# Editing a nanobody against a DUF4176 domain-containing protein

The target was a DUF4176 domain-containing protein.

Target sequence: MNNKKLLPLGSIIYLQEGTQKLMIVGRGVIFDDEETGEQVFADYMGVLYPLGLQTESTIFFQHENIDKVVFEGYSDEEEDRFLEIYNTWTKTLTVPRKVIK

Starting nanobody, numbered sequentially along the chain: QVQLQESGGGLVQPGGSLRLSCAASGFTFSKFDMYWVRQAPEKGLEWVSTIDAKDGTTYYKDSVKGRFTVSRDNAKNTLYLQMNSLKPEDAAQYYCAKIQSIYYPLFGIPIEILYRGQGTQVTVSS

Folding the sequences together gives this model.
């Protein structure tokens, strides 16, 4: 069973079908899917780099949607503890993951 | 990406009427509650009205109840606010809004992000 290693907050990435860089600003979120209105789960919440948070520019995606990591954010022992808790907690998740194609 | 565009504001006399419109895109409009909020000069954002996505139930701030009517046309992805019997205290920038609820279950932290457009100005002359 392979454990997913989430990228730290502040990481900058490209999505598989994206042409713009995103910065990761949130992780492990439940939100209302824009298409269905149902609650879904995403590994990441991102914003457009270098613009940052705008009123309608947050983007939700999964780890597997990442095509390229441009910059990996800060990581220390607190990040290691977070990842441990995250991996344990996600095994108990009952909300479906957002499907992104 | 969520986009909201308000229109229909203007200058009216006290007792007059205006109809505001809001064109929506970037989400399935019919699935989400929609809101009107307003902001008068040097004041905070004030909730005005809500229309429920599920059953179309409408809710209003007490001071506008009976004078304002919120409605939606899901086929046109458009939200409306009919404002009648306008008063000087109704003068404000009016915004159409959608709430994105975000929950971090690991920490039990709920967050709401208000998505709104640029707004449309309503001015009530003396």
């Amino acid at each position: 069973m392979n454990n997913k290693k989430l990228l730290p907050l502040g990481s900058i990435i490209y999505l598989q079908e994206g042409t713009q860089k995103l910065m990761i600003v949130g992780r492990g979120v439940i939100f209302d899917d824009e298409e269905t209105g149902e609650q879904v789960f995403a590994d990441y919440m991102g914003v457009l780099y270098p613009l940052g948070l705008q009123t309608e520019s947050t983007i939700f995606f999964q780890h597997e949607n990442i095509d390229k990591v441009v910059f990996e954010g800060y990581s220390d022992e607190e990040e290691d503890r977070f990842l441990e808790i995250y991996n344990t907690w996600t095994k108990t998740l009952t909300v479906p993951r957002k499907v992104i194609k | 990406q969520v986009q909201l565009q308000e229109s229909g504001g203007g200058l009216v006399q006290p007792g007059g009427s205006l109809r505001l419109s809001c064109a929506a895109s970037g989400f399935t409009f019919s699935k989400f509650d929609m809101y009107w909020v307003r902001q008068a000069p040097e004041k905070g954002l004030e909730w005005v009205s809500t229309i429920d996505a599920k059953d179309g139930t409408t809710y209003y701030k007490d001071s506008v109840k009976g004078r304002f009517t919120v409605s939606r046309d899901n086929a046109k992805n458009t939200l409306y606010l009919q404002m009648n019997s306008l008063k000087p205290e109704d003068a404000a920038q009016y915004y159409c809004a959608k709430i994105q609820s975000i929950y971090y279950p690991l920490f039990g932290i709920p967050i709401e992000i208000l998505y709104r457009g640029q707004g449309t100005q309503v001015t009530v002359s003396s």

Every structure and ranking here came from prediction, and none from a binding measurement.

## Step 1: Gln100Leu and Tyr115Ile

We began in the binder's CDR3 loop with Gln100Leu and Tyr115Ile. Gln100 had rested on the target's Phe60, and Tyr115 on its Thr55 and Glu56.

The variant ranked about level, so the starting nanobody remained the working design. Leu100 kept Phe60, while Ile115 held only Thr55, and the binder's Tyr104 left the target's Arg27. Any effects were apparently small or offsetting.

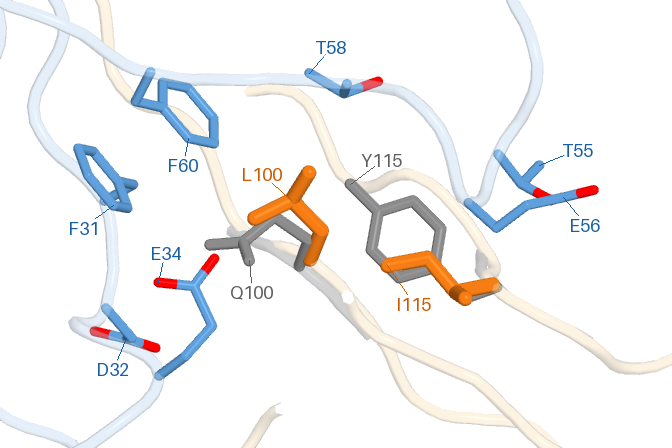
Gln100Leu and Tyr115Ile near target Thr55, Glu56 and Phe60, with old side chains gray, new ones orange and target residues blue. The close-ups each come from a single predicted structure, whose polar contacts are dashed; the description keeps to bonds found in a majority of the models.

## Step 2: Gln100Leu and Ile113Leu

Gln100Leu returned, now with Ile113Leu. The glutamine had touched the target's Phe60, while Ile113 only grazed its Thr58.

This pair ranked higher and entered the working design. Leu100 lay against target Phe31 and Phe60, and Leu113 brushed target Leu53 and Thr58. Leucine plausibly suited two aromatic neighbours better than a polar amide did, though neither edit was tested alone.

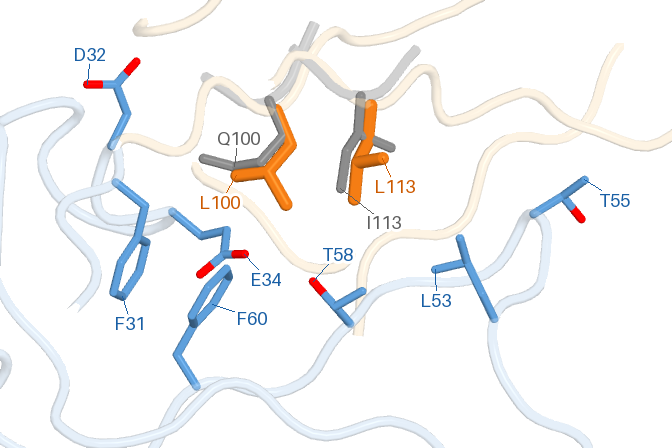
Gln100Leu and Ile113Leu beside target Phe31, Leu53, Thr58 and Phe60.

## Step 3: Phe32His, Tyr103Phe, Tyr104Trp and Pro105Ile

In the binder's CDR1, Phe32 had touched target Asp32, Glu34 and Gly37. In CDR3, Tyr103 shared a backbone hydrogen bond with target Ile30, Tyr104 covered target Gly26, Arg27 and Val29, and Pro105 met target Ile30 and Trp89.

The four edits were far inferior by the score and were dropped. The variant could not be placed reliably on the target, so contacts offered no explanation.

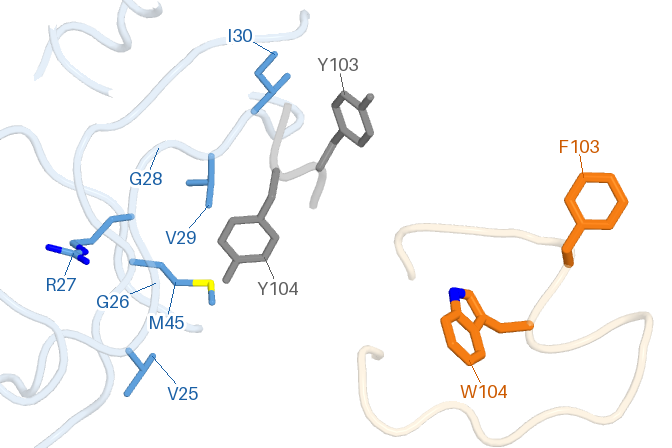
Tyr104Trp and Tyr103Phe, overlaid on the earlier pose, near target Gly26, Arg27, Val29 and Ile30.

## Step 4: Lys31Tyr, Phe32His, Ser101Gln and Pro105Ser

The binder's Lys31 had leaned on target Thr36, and Ser101 had skimmed target residues 30 to 32. Its Phe32 and Pro105 sat as we just saw.

This set ranked far lower, with no trustworthy pose. Both this step and the previous one removed Phe32 and Pro105, which cast suspicion on those losses without isolating either.

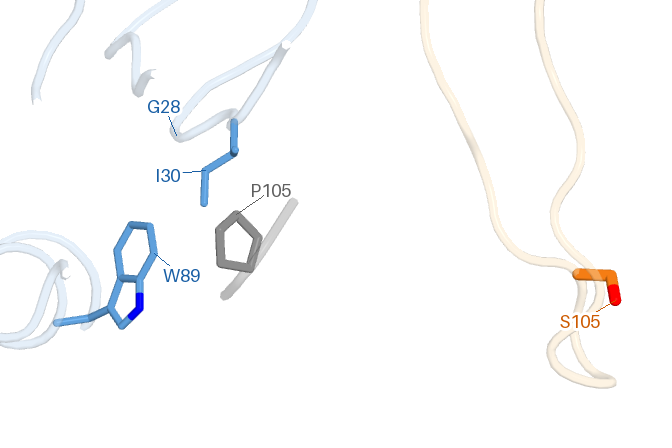
Pro105Ser, overlaid on the earlier pose, near target Gly28, Ile30 and Trp89.

## Step 5: Ser101Arg, Ile102Val, Tyr104Phe and Leu114Met

Within CDR3, Ile102 had touched target Val29, Met45 and Phe60, and Tyr104 target Gly26, Arg27 and Val29. Ser101 made only glancing contact, and Leu114 had no regular partner.

The result was superior by the score, and all four edits were carried forward. Phe104 added Met45, Val102 gave it up, and Met114's backbone hydrogen-bonded to target Thr55. Losing the hydroxyl may have suited the nonpolar patch. Arg101 still hardly touched the target, though its charge might have complemented the target's nearby Asp32.

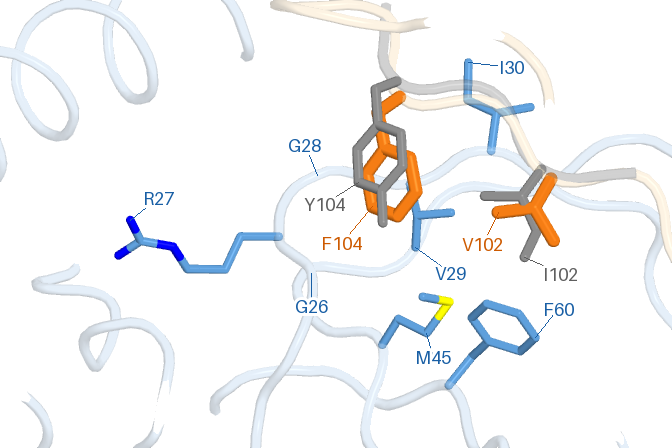
Tyr104Phe and Ile102Val among target Gly26, Val29, Met45 and Phe60.

## Step 6: Lys31Glu, Tyr103Gln, Met114Gly and Tyr115Arg

Before these edits, the binder's Lys31 met target Thr36, Tyr103 bonded to target Ile30, and Met114 and Tyr115 engaged the target's Thr55 loop.

The variant ranked far below the working design. Gln103 kept the backbone bond, and Arg115 even formed a salt bridge with target Glu34, but Gly114 lost the bond to Thr55. Glycine may have loosened the loop, and Glu31, now on target Gly37, brought negative charge to an acidic region.

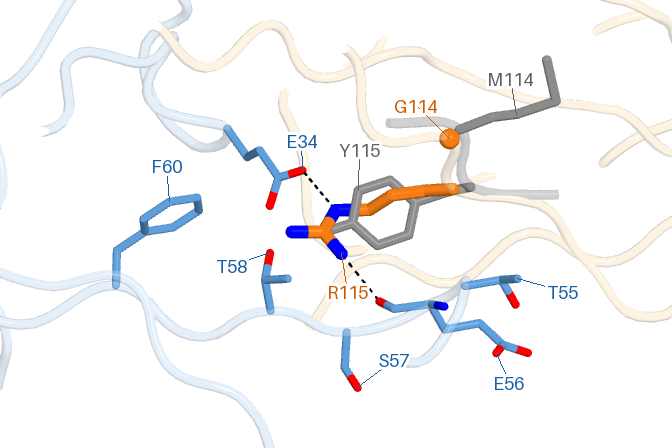
Tyr115Arg and Met114Gly near target Glu34, Thr55 and Glu56.

## Step 7: Pro105Ser and Leu106Asp

The binder's Leu106 had nestled against Phe82, Ile85, Tyr86 and Trp89 on a target helix, with Pro105 alongside on target Ile30 and Trp89.

These edits ranked lower. Ser105 gained a backbone bond to target Gly28, but Asp106 found no lasting contact, and the binder's Phe107 left Phe82. A carboxylate was probably a poor match for that hydrophobic face.

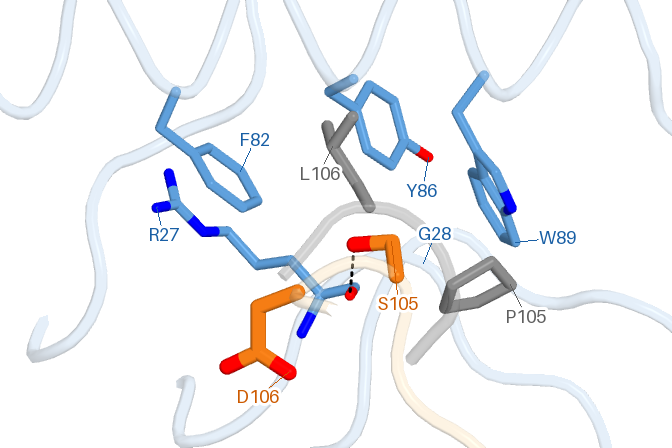
Pro105Ser and Leu106Asp near target Gly28, Phe82, Tyr86 and Trp89, with the old binder overlaid on the new pose.

## Step 8: Val102Trp and Phe107Trp

Next came two tryptophans, replacing the binder's Val102, which sat on target Val29 and Phe60, and Phe107, which sat on target Phe82.

By the score, the pair was far inferior. No dependable pose emerged. One or both rings may have been too bulky, but there were no contacts to confirm it.

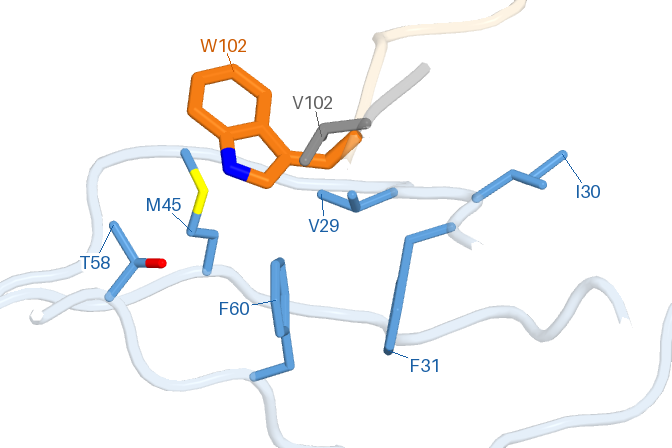
Val102Trp beside target Val29, Met45 and Phe60.

## Step 9: Leu100Phe and Arg101Ser

The binder's Leu100 had touched target Phe31 and Phe60, while Arg101 hovered by target residues 30 to 32.

This variant ranked far lower. Phe100 kept Phe60 but lost Phe31, and Ser101 remained peripheral. A poorly fitting ring or the lost charge could have contributed, though the modest contact changes did not explain so large a fall.

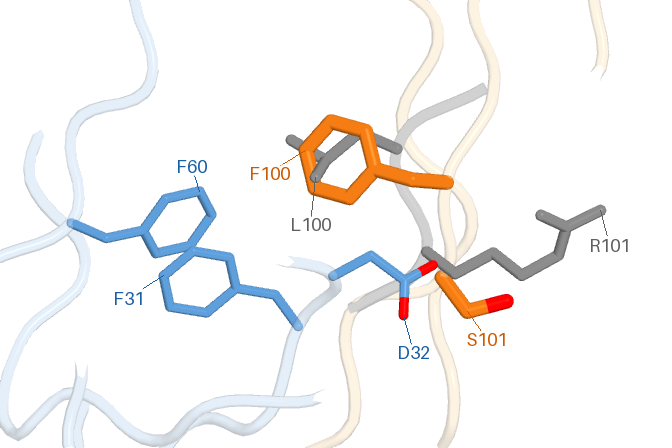
Leu100Phe and Arg101Ser near target Phe31, Asp32 and Phe60.

## Step 10: Phe32Lys, Phe104Tyr, Pro105Met and Leu106Val

The binder's Phe32 had lain on target Glu34 and Gly37. Its Phe104, Pro105 and Leu106 spanned the target from the Val29 strand to the helix.

The combination proved far inferior by the score. Lys32 gained a salt bridge to target Asp32, and Met105 a backbone bond to target Gly28. However, Tyr104 lacked target Arg27 and Met45, and Val106 and Phe107 came off the helix. New polar bonds apparently could not repay the lost packing.

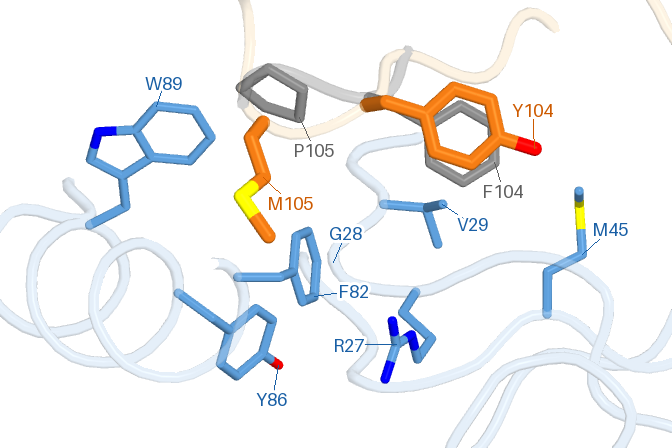
Phe104Tyr and Pro105Met near target Gly28, Val29, Met45 and Trp89.

## Step 11: Leu100Gln, Val102Ile, Leu106Ile and Met114Glu

Here the binder's Leu100 and Val102 had shared target Phe60, Leu106 had covered the helix, and Met114 had bonded to target Thr55.

The ranking came out lower. Ile106 kept the helix contacts, and Ile102 added target Met45. Gln100 traded its aromatic neighbours for a hydrogen bond to the backbone of target Asp32, and Glu114 disengaged, making these two polar edits the likelier causes.

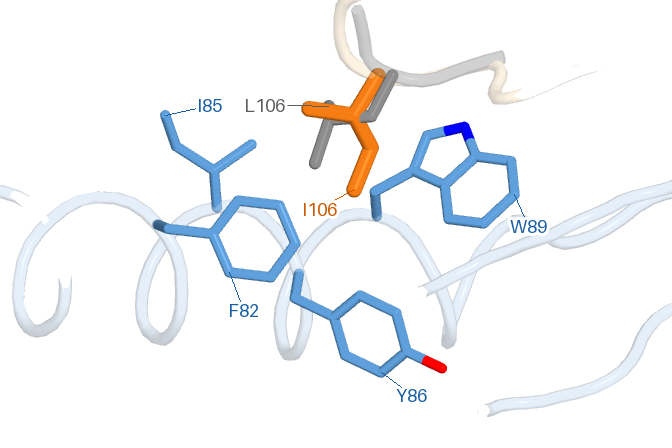
Leu106Ile against target Phe82, Ile85, Tyr86 and Trp89.

## Step 12: Leu100Gln and Arg101Ser

This step restored two starting residues in the binder, replacing Leu100, on target Phe31 and Phe60, and the lightly engaged Arg101.

The reversion was inferior by the score. Gln100 again bonded to the backbone of target Asp32, Ser101 made little contact, and Met114 lost its bond to target Thr55. That suggested value in Leu100, Arg101 or both.

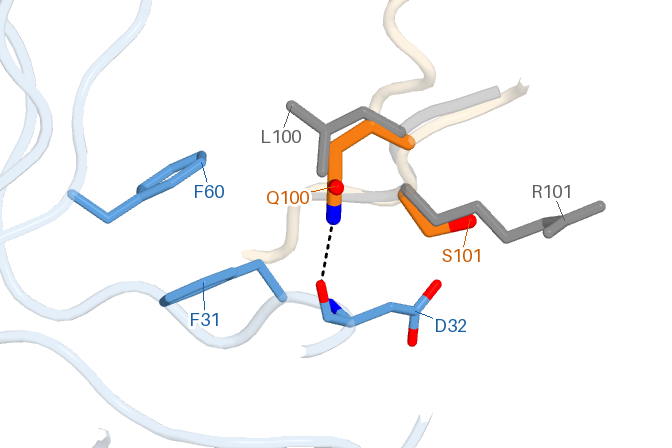
Leu100Gln and Arg101Ser beside target Phe31, Asp32 and Phe60.

## Step 13: Arg101Asn and Phe104Met

The binder's Phe104 had spread across target Gly26, Arg27, Val29 and Met45, whereas Arg101 merely brushed the surface.

Together the edits ranked lower. Met104 retained only Val29, and Asn101 touched as little as arginine had. A flexible chain probably covered this strand less well than a flat ring, although the charge was lost too.

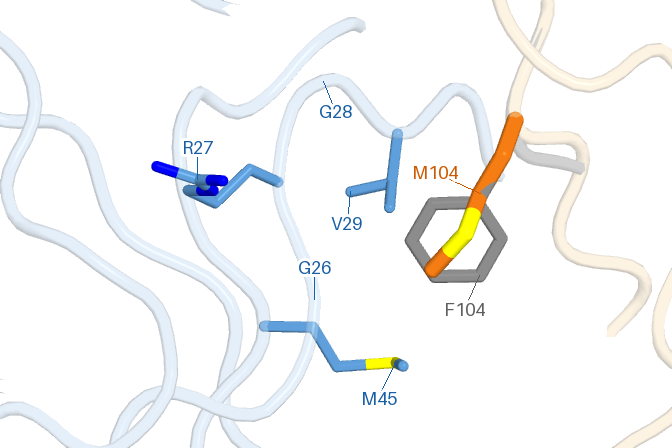
Phe104Met near target Gly26, Arg27, Val29 and Met45.

## Step 14: Arg101Asn, Phe104Leu, Pro105Asp and Leu106Met

Along with the peripheral Arg101, these edits replaced the binder's Phe104, Pro105 and Leu106, the stretch lying across the target's strand and helix.

The variant ranked far lower, and its placement was too uncertain to read contacts from. Aspartate where proline had met target Ile30 and Trp89 was one plausible liability among several.

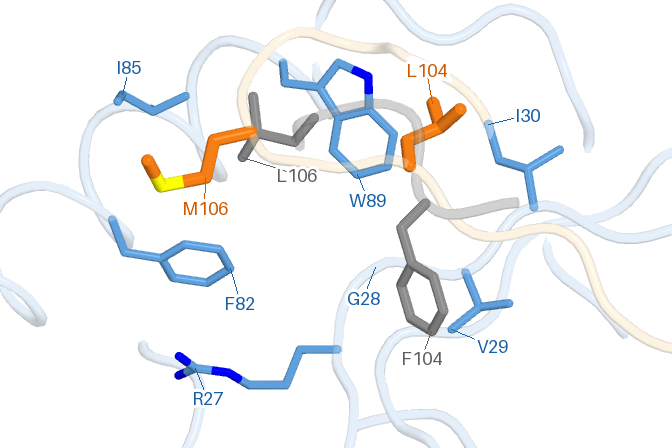
Phe104Leu and Leu106Met near target Val29, Phe82, Ile85 and Trp89.

## Step 15: Phe104Val and Tyr115Leu

Two binder rings became aliphatic: Phe104, from the patch around target Val29, and Tyr115, from target Thr55 and Glu56.

This design was far inferior by the score. Val104 scarcely reached the strand, and Leu115 held only Thr55. Since shrinking residue 115 had been tolerated in step 1, the missing ring at 104 seemed the larger problem.

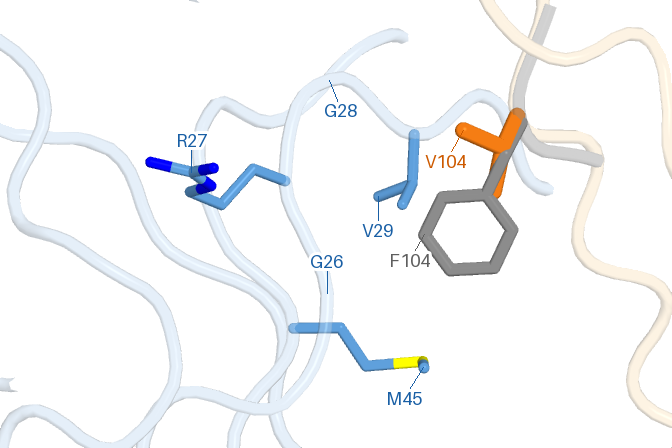
Phe104Val beside target Gly26, Arg27, Gly28, Val29 and Met45.

## Step 16: Pro110Leu and Tyr115Ile

The binder's Pro110 had no consistent target contact, while Tyr115 still rested on target Thr55 and Glu56.

The pair ranked higher and joined the working design. Ile115 kept both partners, and Leu110 gained none. Elsewhere, Val102 picked up target Met45 and Tyr103 settled against target Ile30, while Leu100 lost target Phe31 and Phe104 lost target Arg27 and Met45. These exchanges did not clearly explain the gain; replacing proline may have let CDR3 settle differently.

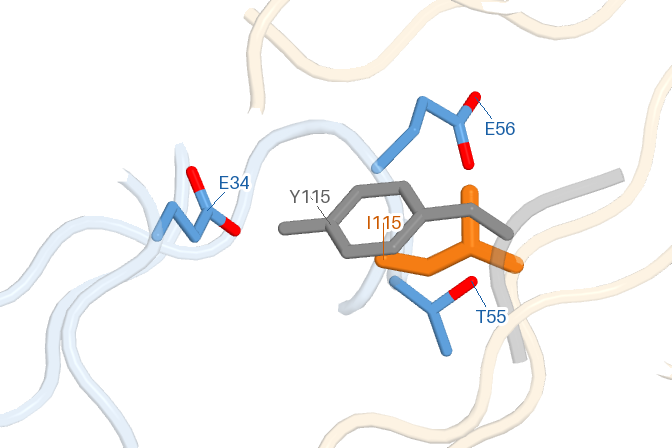
Tyr115Ile near target Glu34, Thr55 and Glu56.

## Step 17: Leu106Phe and Leu113Lys

In the updated working design, Leu106 touched target Phe82, Tyr86 and Trp89, and Leu113 touched target Thr55.

These edits ranked far lower. Phe106 added target Ile85 and Lys113 hydrogen-bonded to target Thr58, but the binder's Met114 lost its bond to Thr55. Lysine may have unsettled that region, or the larger ring may have fitted awkwardly despite its added contact.

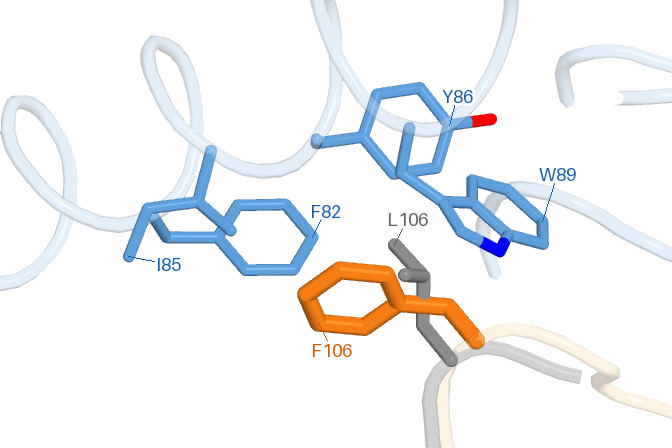
Leu106Phe against target Phe82, Ile85, Tyr86 and Trp89.

## Step 18: Thr28Tyr, Phe32Thr, Tyr103Leu and Leu113Asp

The binder's Thr28 had hydrogen-bonded to the backbone of target Glu34 and Glu35, with Phe32 lying on the same acidic stretch. Tyr103 met target Ile30, and Leu113 target Thr55.

By the score, the variant was far inferior. Leu103 preserved the Ile30 contacts, but Tyr28 lost the Glu35 bond, and Thr32 and Asp113 disengaged. The binder's Phe27, Lys31 and Leu100 also lost contacts, suggesting that the disruption spread beyond the edited sites.

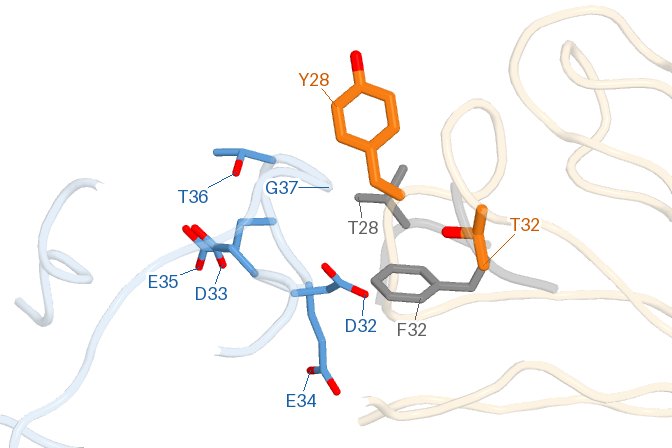
Thr28Tyr and Phe32Thr near target Asp32, Glu34, Glu35 and Gly37.

## The resulting design and what this target wanted

The best design was that of step 16, which ranked far higher than the start and had a confidently predicted interface. It carried Gln100Leu, Ser101Arg, Ile102Val, Tyr104Phe, Pro110Leu, Ile113Leu, Leu114Met and Tyr115Ile.

Final sequence: QVQLQESGGGLVQPGGSLRLSCAASGFTFSKFDMYWVRQAPEKGLEWVSTIDAKDGTTYYKDSVKGRFTVSRDNAKNTLYLQMNSLKPEDAAQYYCAKILRVYFPLFGILIELMIRGQGTQVTVSS

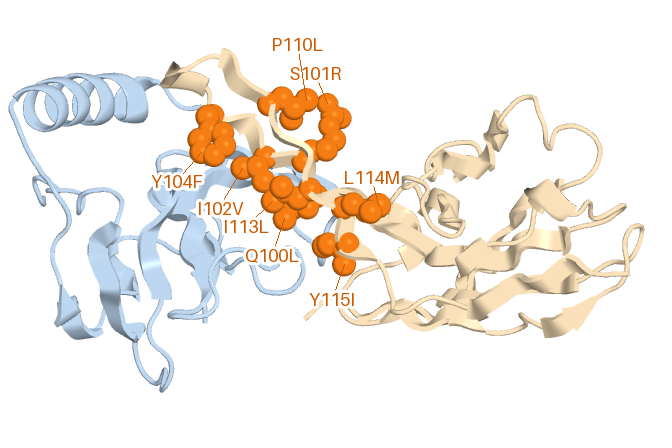
The whole final complex, with the target pale blue, the binder pale orange and side chains that differ from the start as orange spheres.

So what should you take away? The predictions favored a largely hydrophobic CDR3 spanning the target's strands and helix. On the strands, that meant Leu100 on target Phe60, a compact branched residue at 102 and a phenyl ring at 104 around target Val29, and residue 103's backbone paired with target Ile30. On the helix, it meant Pro105, Leu106 and Phe107 against the target's Phe82, Tyr86 and Trp89.

Around that core, the predictions favored the binder's original Phe27, Thr28, Lys31 and Phe32 at the acidic loop, and its Leu113, Met114 and Ile115 at target Thr55. Arg101 and Leu110 accompanied gains with little or no direct contact. Because edits always came in groups, each single preference remained an inference.

The changes to avoid, by these predictions, were removing the binder's rings at 32 or 104, replacing Pro105, enlarging 102 and 107 to tryptophan together, and putting charges at 106, 113 or 114. New salt bridges and hydrogen bonds did not rescue variants that gave up hydrophobic packing.